Q: The target is Polymerase nucleotidyl transferase domain-containing protein: MDKEGLRQFKGEVSKGHDISKLILFGSTARGRYNKESDVDLILVGNEFKDKSILKRPVDFYLEWNLDMPVDFICFTPEEFEEKSKHIGIVSEALKEGIEI
The starting antibody Fv, numbered sequentially along each chain: VH: EVQLQESGPSLVKPSQTLSLTCSVTGDSIHIYAWSWIRKFPGNKLEYMGYILGKIGPIYHPSLKSRISITRDTSKNQHYLQLSSVTTEDTATYYCANINRAYWGEGTLVTVSA VL: DIVLTQSPATLSVTPGDSVSLSCRASQSEDDFKHWYQQKSHESPRLLIKYTSTRLSGIPSRFSGSGSGTDFTLSINSVETEDFGMYFCQQRVRGQLTFGGGTKLEIK

This is the structural model for those sequences.
Amino acid sequence: MDKEGLRQFKGEVSKGHDISKLILFGSTARGRYNKESDVDLILVGNEFKDKSILKRPVDFYLEWNLDMPVDFICFTPEEFEEKSKHIGIVSEALKEGIEI
Amino acid sequence: EVQLQESGPSLVKPSQTLSLTCSVTGDSIHIYAWSWIRKFPGNKLEYMGYILGKIGPIYHPSLKSRISITRDTSKNQHYLQLSSVTTEDTATYYCANINRAYWGEGTLVTVSA
Amino acid sequence: DIVLTQSPATLSVTPGDSVSLSCRASQSEDDFKHWYQQKSHESPRLLIKYTSTRLSGIPSRFSGSGSGTDFTLSINSVETEDFGMYFCQQRVRGQLTFGGGTKLEIK
Repeated sequence: MDKEGLRQFKGEVSKGHDISKLILFGSTARGRYNKESDVDLILVGNEFKDKSILKRPVDFYLEWNLDMPVDFICFTPEEFEEKSKHIGIVSEALKEGIEI
Repeated sequence: EVQLQESGPSLVKPSQTLSLTCSVTGDSIHIYAWSWIRKFPGNKLEYMGYILGKIGPIYHPSLKSRISITRDTSKNQHYLQLSSVTTEDTATYYCANINRAYWGEGTLVTVSA
Repeated sequence: DIVLTQSPATLSVTPGDSVSLSCRASQSEDDFKHWYQQKSHESPRLLIKYTSTRLSGIPSRFSGSGSGTDFTLSINSVETEDFGMYFCQQRVRGQLTFGGGTKLEIK
């Protein structure tokens, strides 16, 4: 698990994107991974409010530079706050994830 | 170290399909965005499209009706097919990793009768 | 469609000169320009990301700036290895576009 690499990624994308949170979750956050395991990431940012769910992660996939497969789930701050109130992927990430 | 190498025919006749292969060593093609770019006579560059992780290919709108970018992760290769070529498709074709800005050496493809 | 217009098309200079290469976008909806160098018989090399961020290993004589529709690559004290083509490039909504290029050549 390369947390310093994730911090560098967050720093780089924040130069060109309105991102307020990057959260590592899933099996990789719990330390259960190998080279073929996906890194599961939540991105929170205002720039997503005008994008469909499928289009939100495209720029971040293009900027990904760590040597691991990645999955992004992207929320606006408002969506993230709302979903944090219910059982689901956001509340689980807040309990077991690592904010970068 | 990462290496990308384009391969395929150097001469294609009009109306045929141009098929190129990009062979990648040193990185896994299922991780990043892998693209095809071409350089026309006169030094103009055009991104043709890329294949991106689990999302699949994203093509330049002007080529969408005649382009296909696919991959074979077991061979660590990705492929370009461009159908119905004309002499205006004559160019040097590059494969590239968008994320880390690695490029192949390029291969000149001439479309001529 | 966003068009990137680079000027001048050709810039002839003596080593030691300082130069600026212009890239103008037809619309101001994108805030980032990336800059590539392509020397004769070589593949393009990325110099600058996000308008002003120089990649590791790129000499400090290269710098990028700009906002809105007007963007500049500056080269302080051109060296002989700097001659070649320079392209600006942008990415908007997943579409990647190159400018027409500026050729930097020896006077």

A: All structures and binding effects here are computed, and only experiments could confirm them.

Q: Does heavy Ile55→Trp improve, impair or maintain binding?

A: It likely impairs binding. Ile55, in CDR-H2, packs against target Tyr61. The much larger indole may not fit there, though the mutant has no reliable pose to show it.

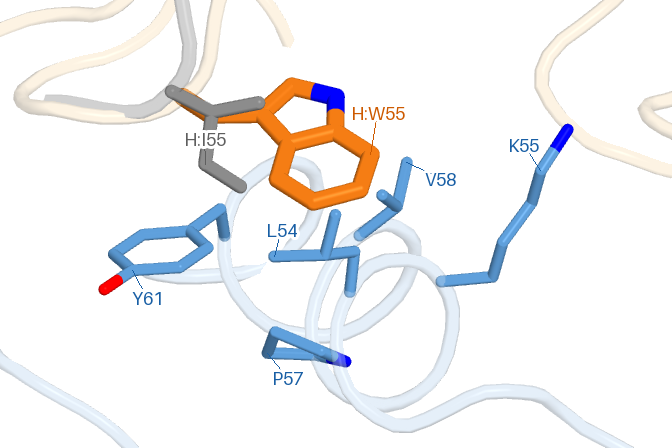
Heavy Ile55→Trp overlaid on the parent's pose near target Val58 and Tyr61, with the old side chain gray, the new orange and the target blue. In every panel, a dashed line is a polar contact in that particular model; the description keeps to bonds found in a majority of the models.

Q: How does heavy Tyr50→Phe/heavy Asn99→Leu/light Tyr50→His rank against the parent?

A: Far below it in predicted binding, with no dependable pose. In the parent, heavy Tyr50 touches target Leu62, light Tyr50 hydrogen-bonds to target Glu63, and heavy Asn99 bonds to the target backbone at Tyr61, Leu62 and Trp64. Leucine's side chain cannot form those bonds, one plausible cause among three.

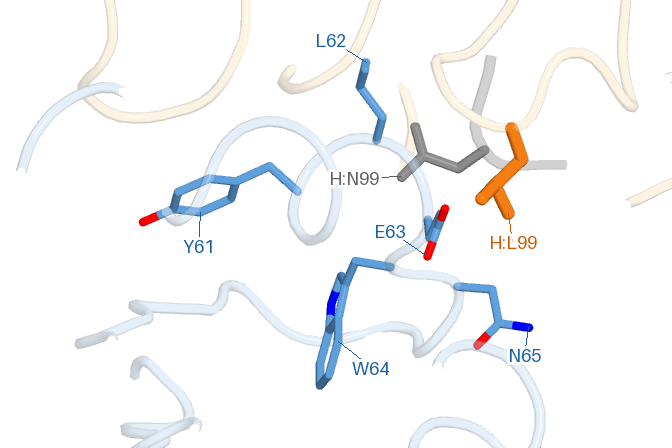
Heavy Asn99→Leu overlaid on the parent's pose beside target Tyr61, Leu62 and Trp64.

Q: Would heavy Ile31→Thr/light Arg91→Tyr mature affinity?

A: No, predicted affinity erodes sharply, and the pose is uncertain. Ile31 packs on target Met68 and Pro69, while Arg91 forms salt bridges with target Asp59 and Glu63. Losing both nonpolar surface and positive charge may be too costly.

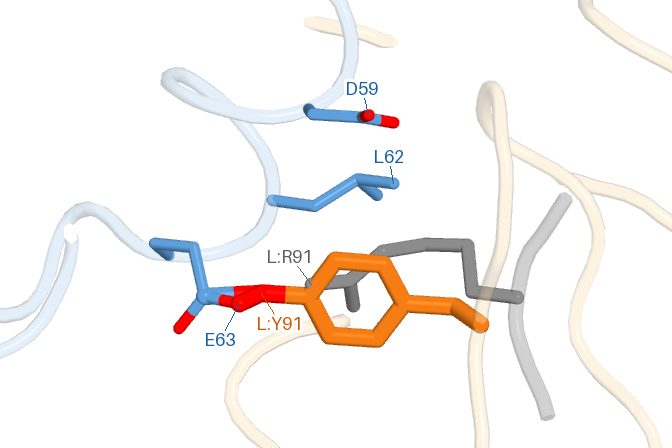
Light Arg91→Tyr with target Asp59, Leu62 and Glu63.

Q: What does heavy Leu52→Asp/heavy Ile98→Leu/light Phe32→Trp do to binding?

A: It likely impairs binding severely. The original residues rest on target Val58 and Tyr61, Leu62, and Lys15 and Gly16, respectively. Aspartate brings charge to a hydrophobic patch, but with no trustworthy pose, any of the three could be responsible.

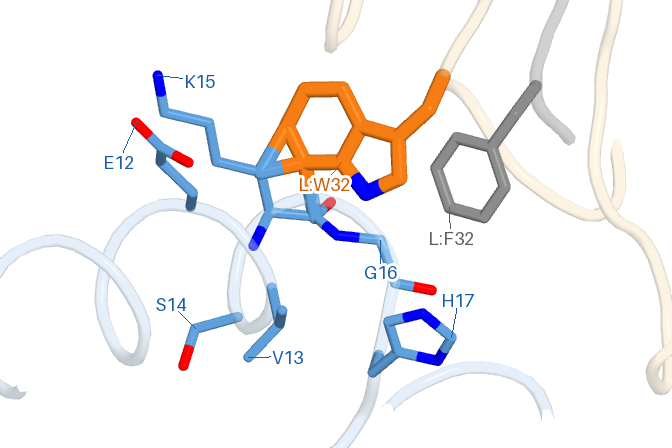
Light Phe32→Trp near target Lys15 and Gly16.

Q: Where does heavy Gly53→His/light Arg91→Lys rank?

A: Above the parent in predicted binding, so it becomes the new parent. Gly53 has no stable contact, whereas histidine hydrogen-bonds to target Asp38 and packs on Pro69. Lys91 keeps only the salt bridge to target Glu63, and heavy Asn99 stops packing on target Leu62. The added CDR-H2 contacts may outweigh these losses, though neither substitution is tested alone.

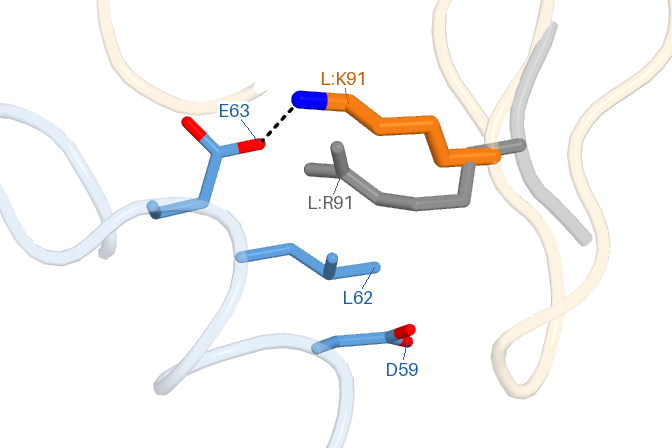
Light Arg91→Lys with target Asp59, Leu62 and Glu63.

Q: Is light Val92→Lys an affinity-maturing substitution?

A: Yes, predicted affinity rises, and it is carried forward. Valine makes no lasting contact from this CDR-L3 position. The longer lysine hydrogen-bonds to the backbone of target Gly16 and lies against His17, so reach and a donor group probably help. The backbone of light Arg93 also gains a bond to target Asp59.

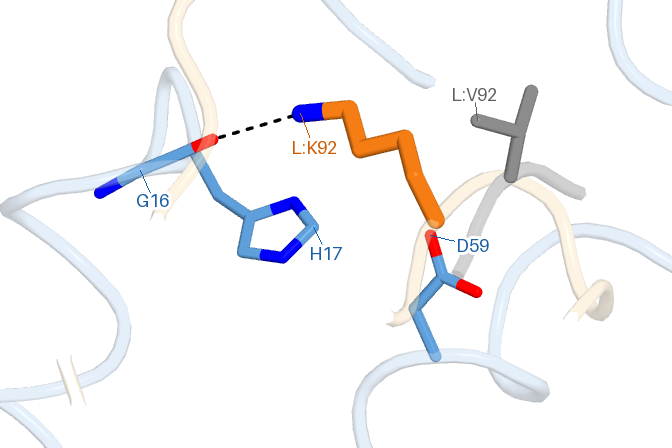
Light Val92→Lys with target Gly16, His17 and Asp59.

Q: How does heavy Tyr32→Ile/light Lys92→Thr/light Gly94→Ile affect binding?

A: It likely weakens binding greatly. Tyr32 packs along target Trp64, Asn65 and Leu66 and bonds to the Leu66 backbone; isoleucine only packs on Tyr61 and Trp64. Thr92 loses the lysine's contacts, and Ile94 trades a backbone bond to target Asp59 for contact with Val58. Heavy Ile31 and Ile98 also disengage, and new CDR-H1 backbone bonds to target Asp67 apparently cannot compensate.

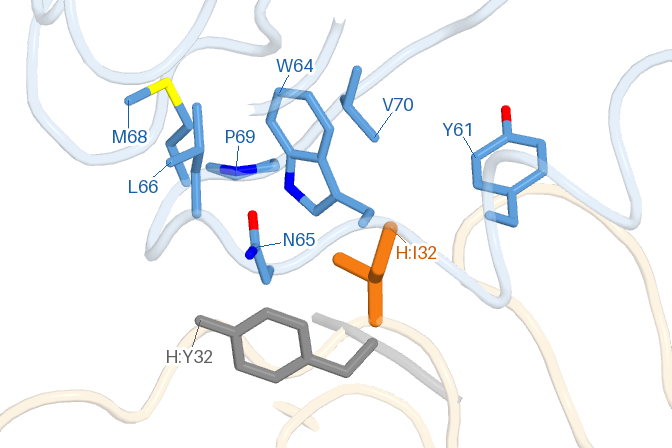
Heavy Tyr32→Ile near target Tyr61, Trp64, Asn65 and Leu66.

Q: How does heavy Tyr32→Gly/heavy Ile55→Asp compare with the parent?

A: It is predicted to bind far more weakly, without a credible pose. Glycine removes the ring lying along target Trp64 to Leu66, and aspartate puts charge where isoleucine meets target Tyr61. Both plausibly cost packing.

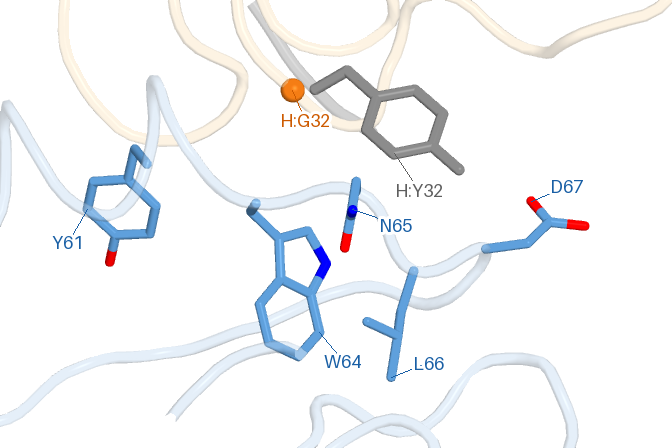
Heavy Tyr32→Gly near target Trp64, Asn65 and Leu66.

Q: Would heavy Tyr32→Ile/heavy Ile55→Phe/light Tyr50→Pro mature affinity?

A: No, predicted affinity erodes. Ile32 again lacks the bond to target Leu66, Phe55 leaves target Tyr61 for Leu54, and Pro50 gives up tyrosine's contacts with target Glu12 and Glu63. Light Lys49 gains a salt bridge to that Glu12, seemingly too little in return.

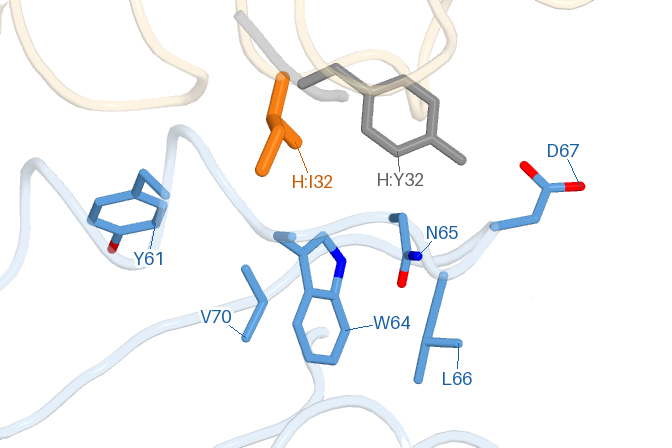
Heavy Tyr32→Ile with target Tyr61, Trp64 and Leu66.

Q: Does light Lys91→His/light Arg93→Trp improve, impair or maintain binding?

A: It likely maintains binding, and the parent stays. His91 replaces the salt bridge with packing on target Leu62 and Glu63. Trp93 keeps the backbone bond to target Asp59 and adds contact with Glu47, Phe48 and Lys51. Heavy Asn99 loses its bonds to target Tyr61 and Leu62, so gains and losses may cancel.

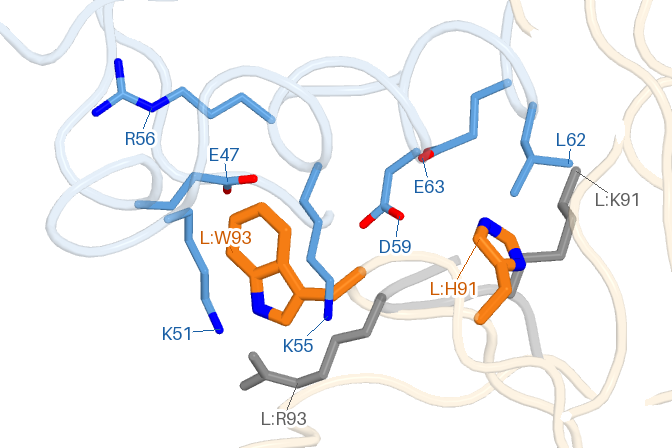
Light Lys91→His/light Arg93→Trp near target Glu47, Lys51, Leu62 and Glu63.

Q: Where does heavy Ile31→Thr alone rank?

A: Below the parent in predicted binding. Isoleucine sits against target Met68 and Pro69, which threonine only grazes. This nonpolar patch appears to need the larger, more hydrophobic side chain.

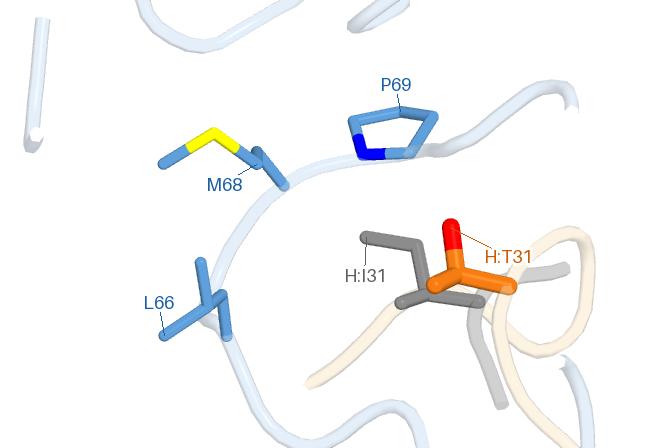
Heavy Ile31→Thr beside target Met68 and Pro69.

Q: Is heavy Leu52→Val/heavy Arg100→Lys/light Phe32→Leu affinity-maturing?

A: Yes, predicted affinity improves, making this the parent. Val52 still packs on target Tyr61, and Leu32 on target Lys15 and Gly16. In CDR-H3, Lys100 exchanges arginine's bond to the target Asn65 backbone for packing there and a salt bridge to Asp67. Elsewhere, heavy His30 meets target Pro69, heavy Ile55 meets target Val58, and light Lys49 pairs with target Glu12. Smaller side chains may let the surfaces settle together, but the credit cannot be divided.

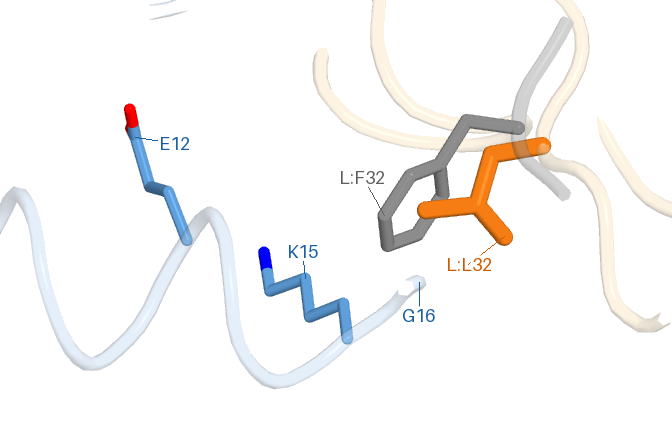
Light Phe32→Leu with target Glu12, Lys15 and Gly16.

Q: What does light Gly94→Leu do to binding?

A: It likely impairs binding. Leucine gains packing on target Lys55 and Val58 but, like isoleucine earlier, loses the backbone bond to Asp59. Glycine may permit a loop shape that bulkier residues disfavor.

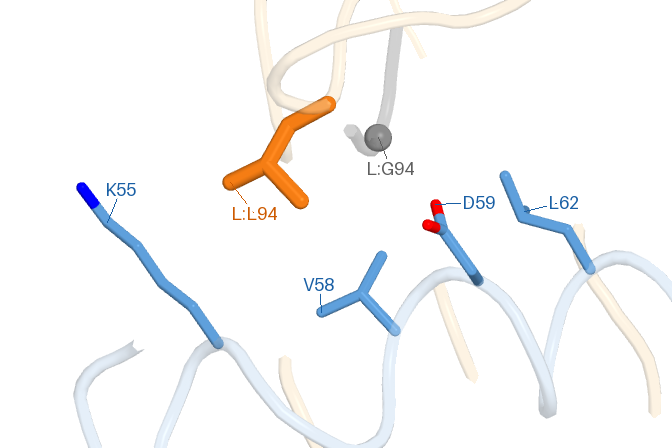
Light Gly94→Leu near target Lys55, Val58 and Asp59.

Q: How does heavy Tyr32→Gln/heavy Ile58→Leu/light Lys92→Met rank?

A: Far below the parent in predicted binding. Gln32 bonds to the target Asn65 backbone but loses tyrosine's packing and its bonds to Leu66 and Asp67. Leu58 scarcely reaches target Val58, which isoleucine packs against, and Met92 drops the bond to target Gly16. These losses probably add up.

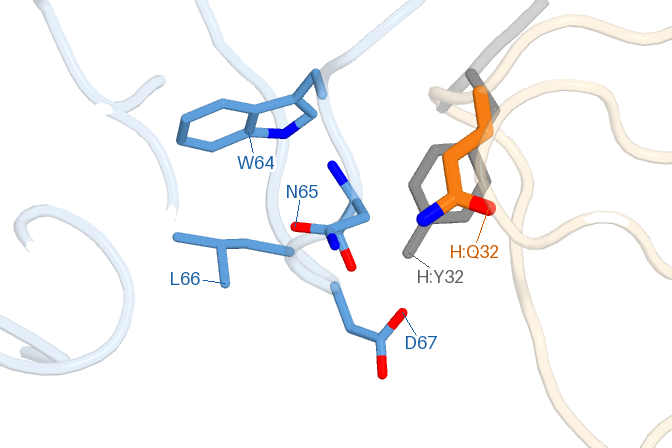
Heavy Tyr32→Gln with target Trp64, Asn65, Leu66 and Asp67.

Q: Would light Asp31→Lys/light Arg93→Gln mature affinity?

A: No, predicted affinity stays about flat, so the parent is kept. Asp31 has no stable contact, and lysine merely brushes target Gly16. Gln93 touches target Lys51 and retains the bond to Asp59. That bond comes from the backbone, which may explain this position's tolerance.

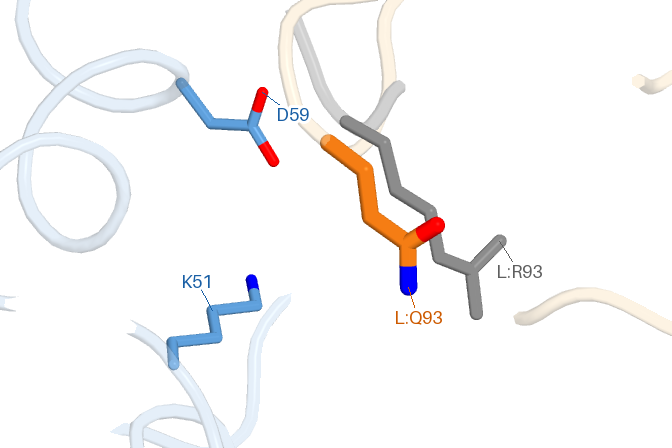
Light Arg93→Gln with target Lys51 and Asp59.

Q: How does heavy Tyr32→Phe/heavy Tyr50→Pro/light Lys91→Leu affect binding?

A: It likely impairs binding badly. Phe32 still packs on target Trp64 and Leu66 but, lacking the hydroxyl, bonds to neither Leu66 nor Asp67. Pro50 keeps contact with target Leu62, and Leu91 swaps the target Glu63 salt bridge for packing. Lost polar contacts may contribute, as may proline's rigid backbone.

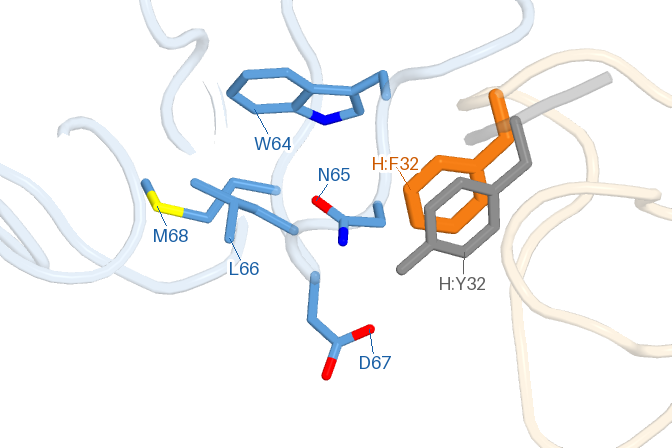
Heavy Tyr32→Phe with target Trp64, Leu66 and Asp67.

Q: Which design is best overall?

A: The one carrying heavy Leu52→Val/Gly53→His/Arg100→Lys and light Phe32→Leu/Arg91→Lys/Val92→Lys. It is predicted to bind far better than the start, with a moderately confident interface.
Its sequence: VH: EVQLQESGPSLVKPSQTLSLTCSVTGDSIHIYAWSWIRKFPGNKLEYMGYIVHKIGPIYHPSLKSRISITRDTSKNQHYLQLSSVTTEDTATYYCANINKAYWGEGTLVTVSA VL: DIVLTQSPATLSVTPGDSVSLSCRASQSEDDLKHWYQQKSHESPRLLIKYTSTRLSGIPSRFSGSGSGTDFTLSINSVETEDFGMYFCQQKKRGQLTFGGGTKLEIK

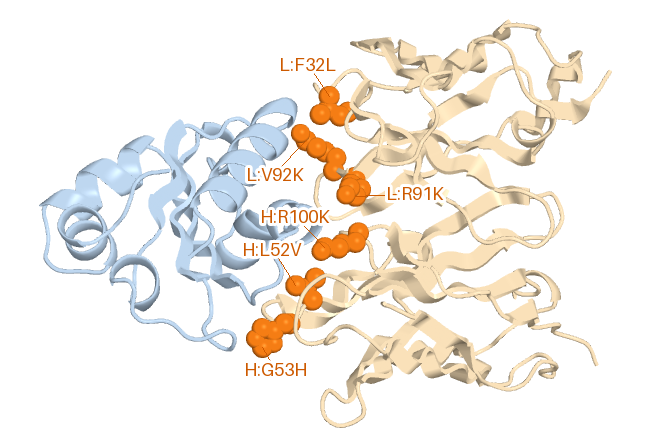
The final complex, target pale blue and binder pale orange, with substituted side chains as orange spheres.

Q: What does this target want from a binder?

A: The predictions favor hydrophobic cover for target Val58, Tyr61 and Leu62, from heavy Tyr50, Val52, Ile55, Ile58 and Ile98, and for target Met68 and Pro69, from heavy Ile31. They favor hydrogen bonds to the target backbone from heavy Tyr32, heavy Asn99 and light Lys92. Every mutant replacing that tyrosine fares worse, though always with other substitutions present.

Lysines suit the target's acidic residues: heavy Lys54 meets Asp38 and Asp71, heavy Lys100 meets Asp67, light Lys49 meets Glu12, and light Lys91 joins light Tyr50 at Glu63. Heavy His53 has no steady contact in the final model, so its role is uncertain, while light position 93 appears permissive.

The predictions argue against threonine at heavy 31, large aromatics at heavy 55, bulk at light Gly94 and, more tentatively, aspartate facing the hydrophobic patch.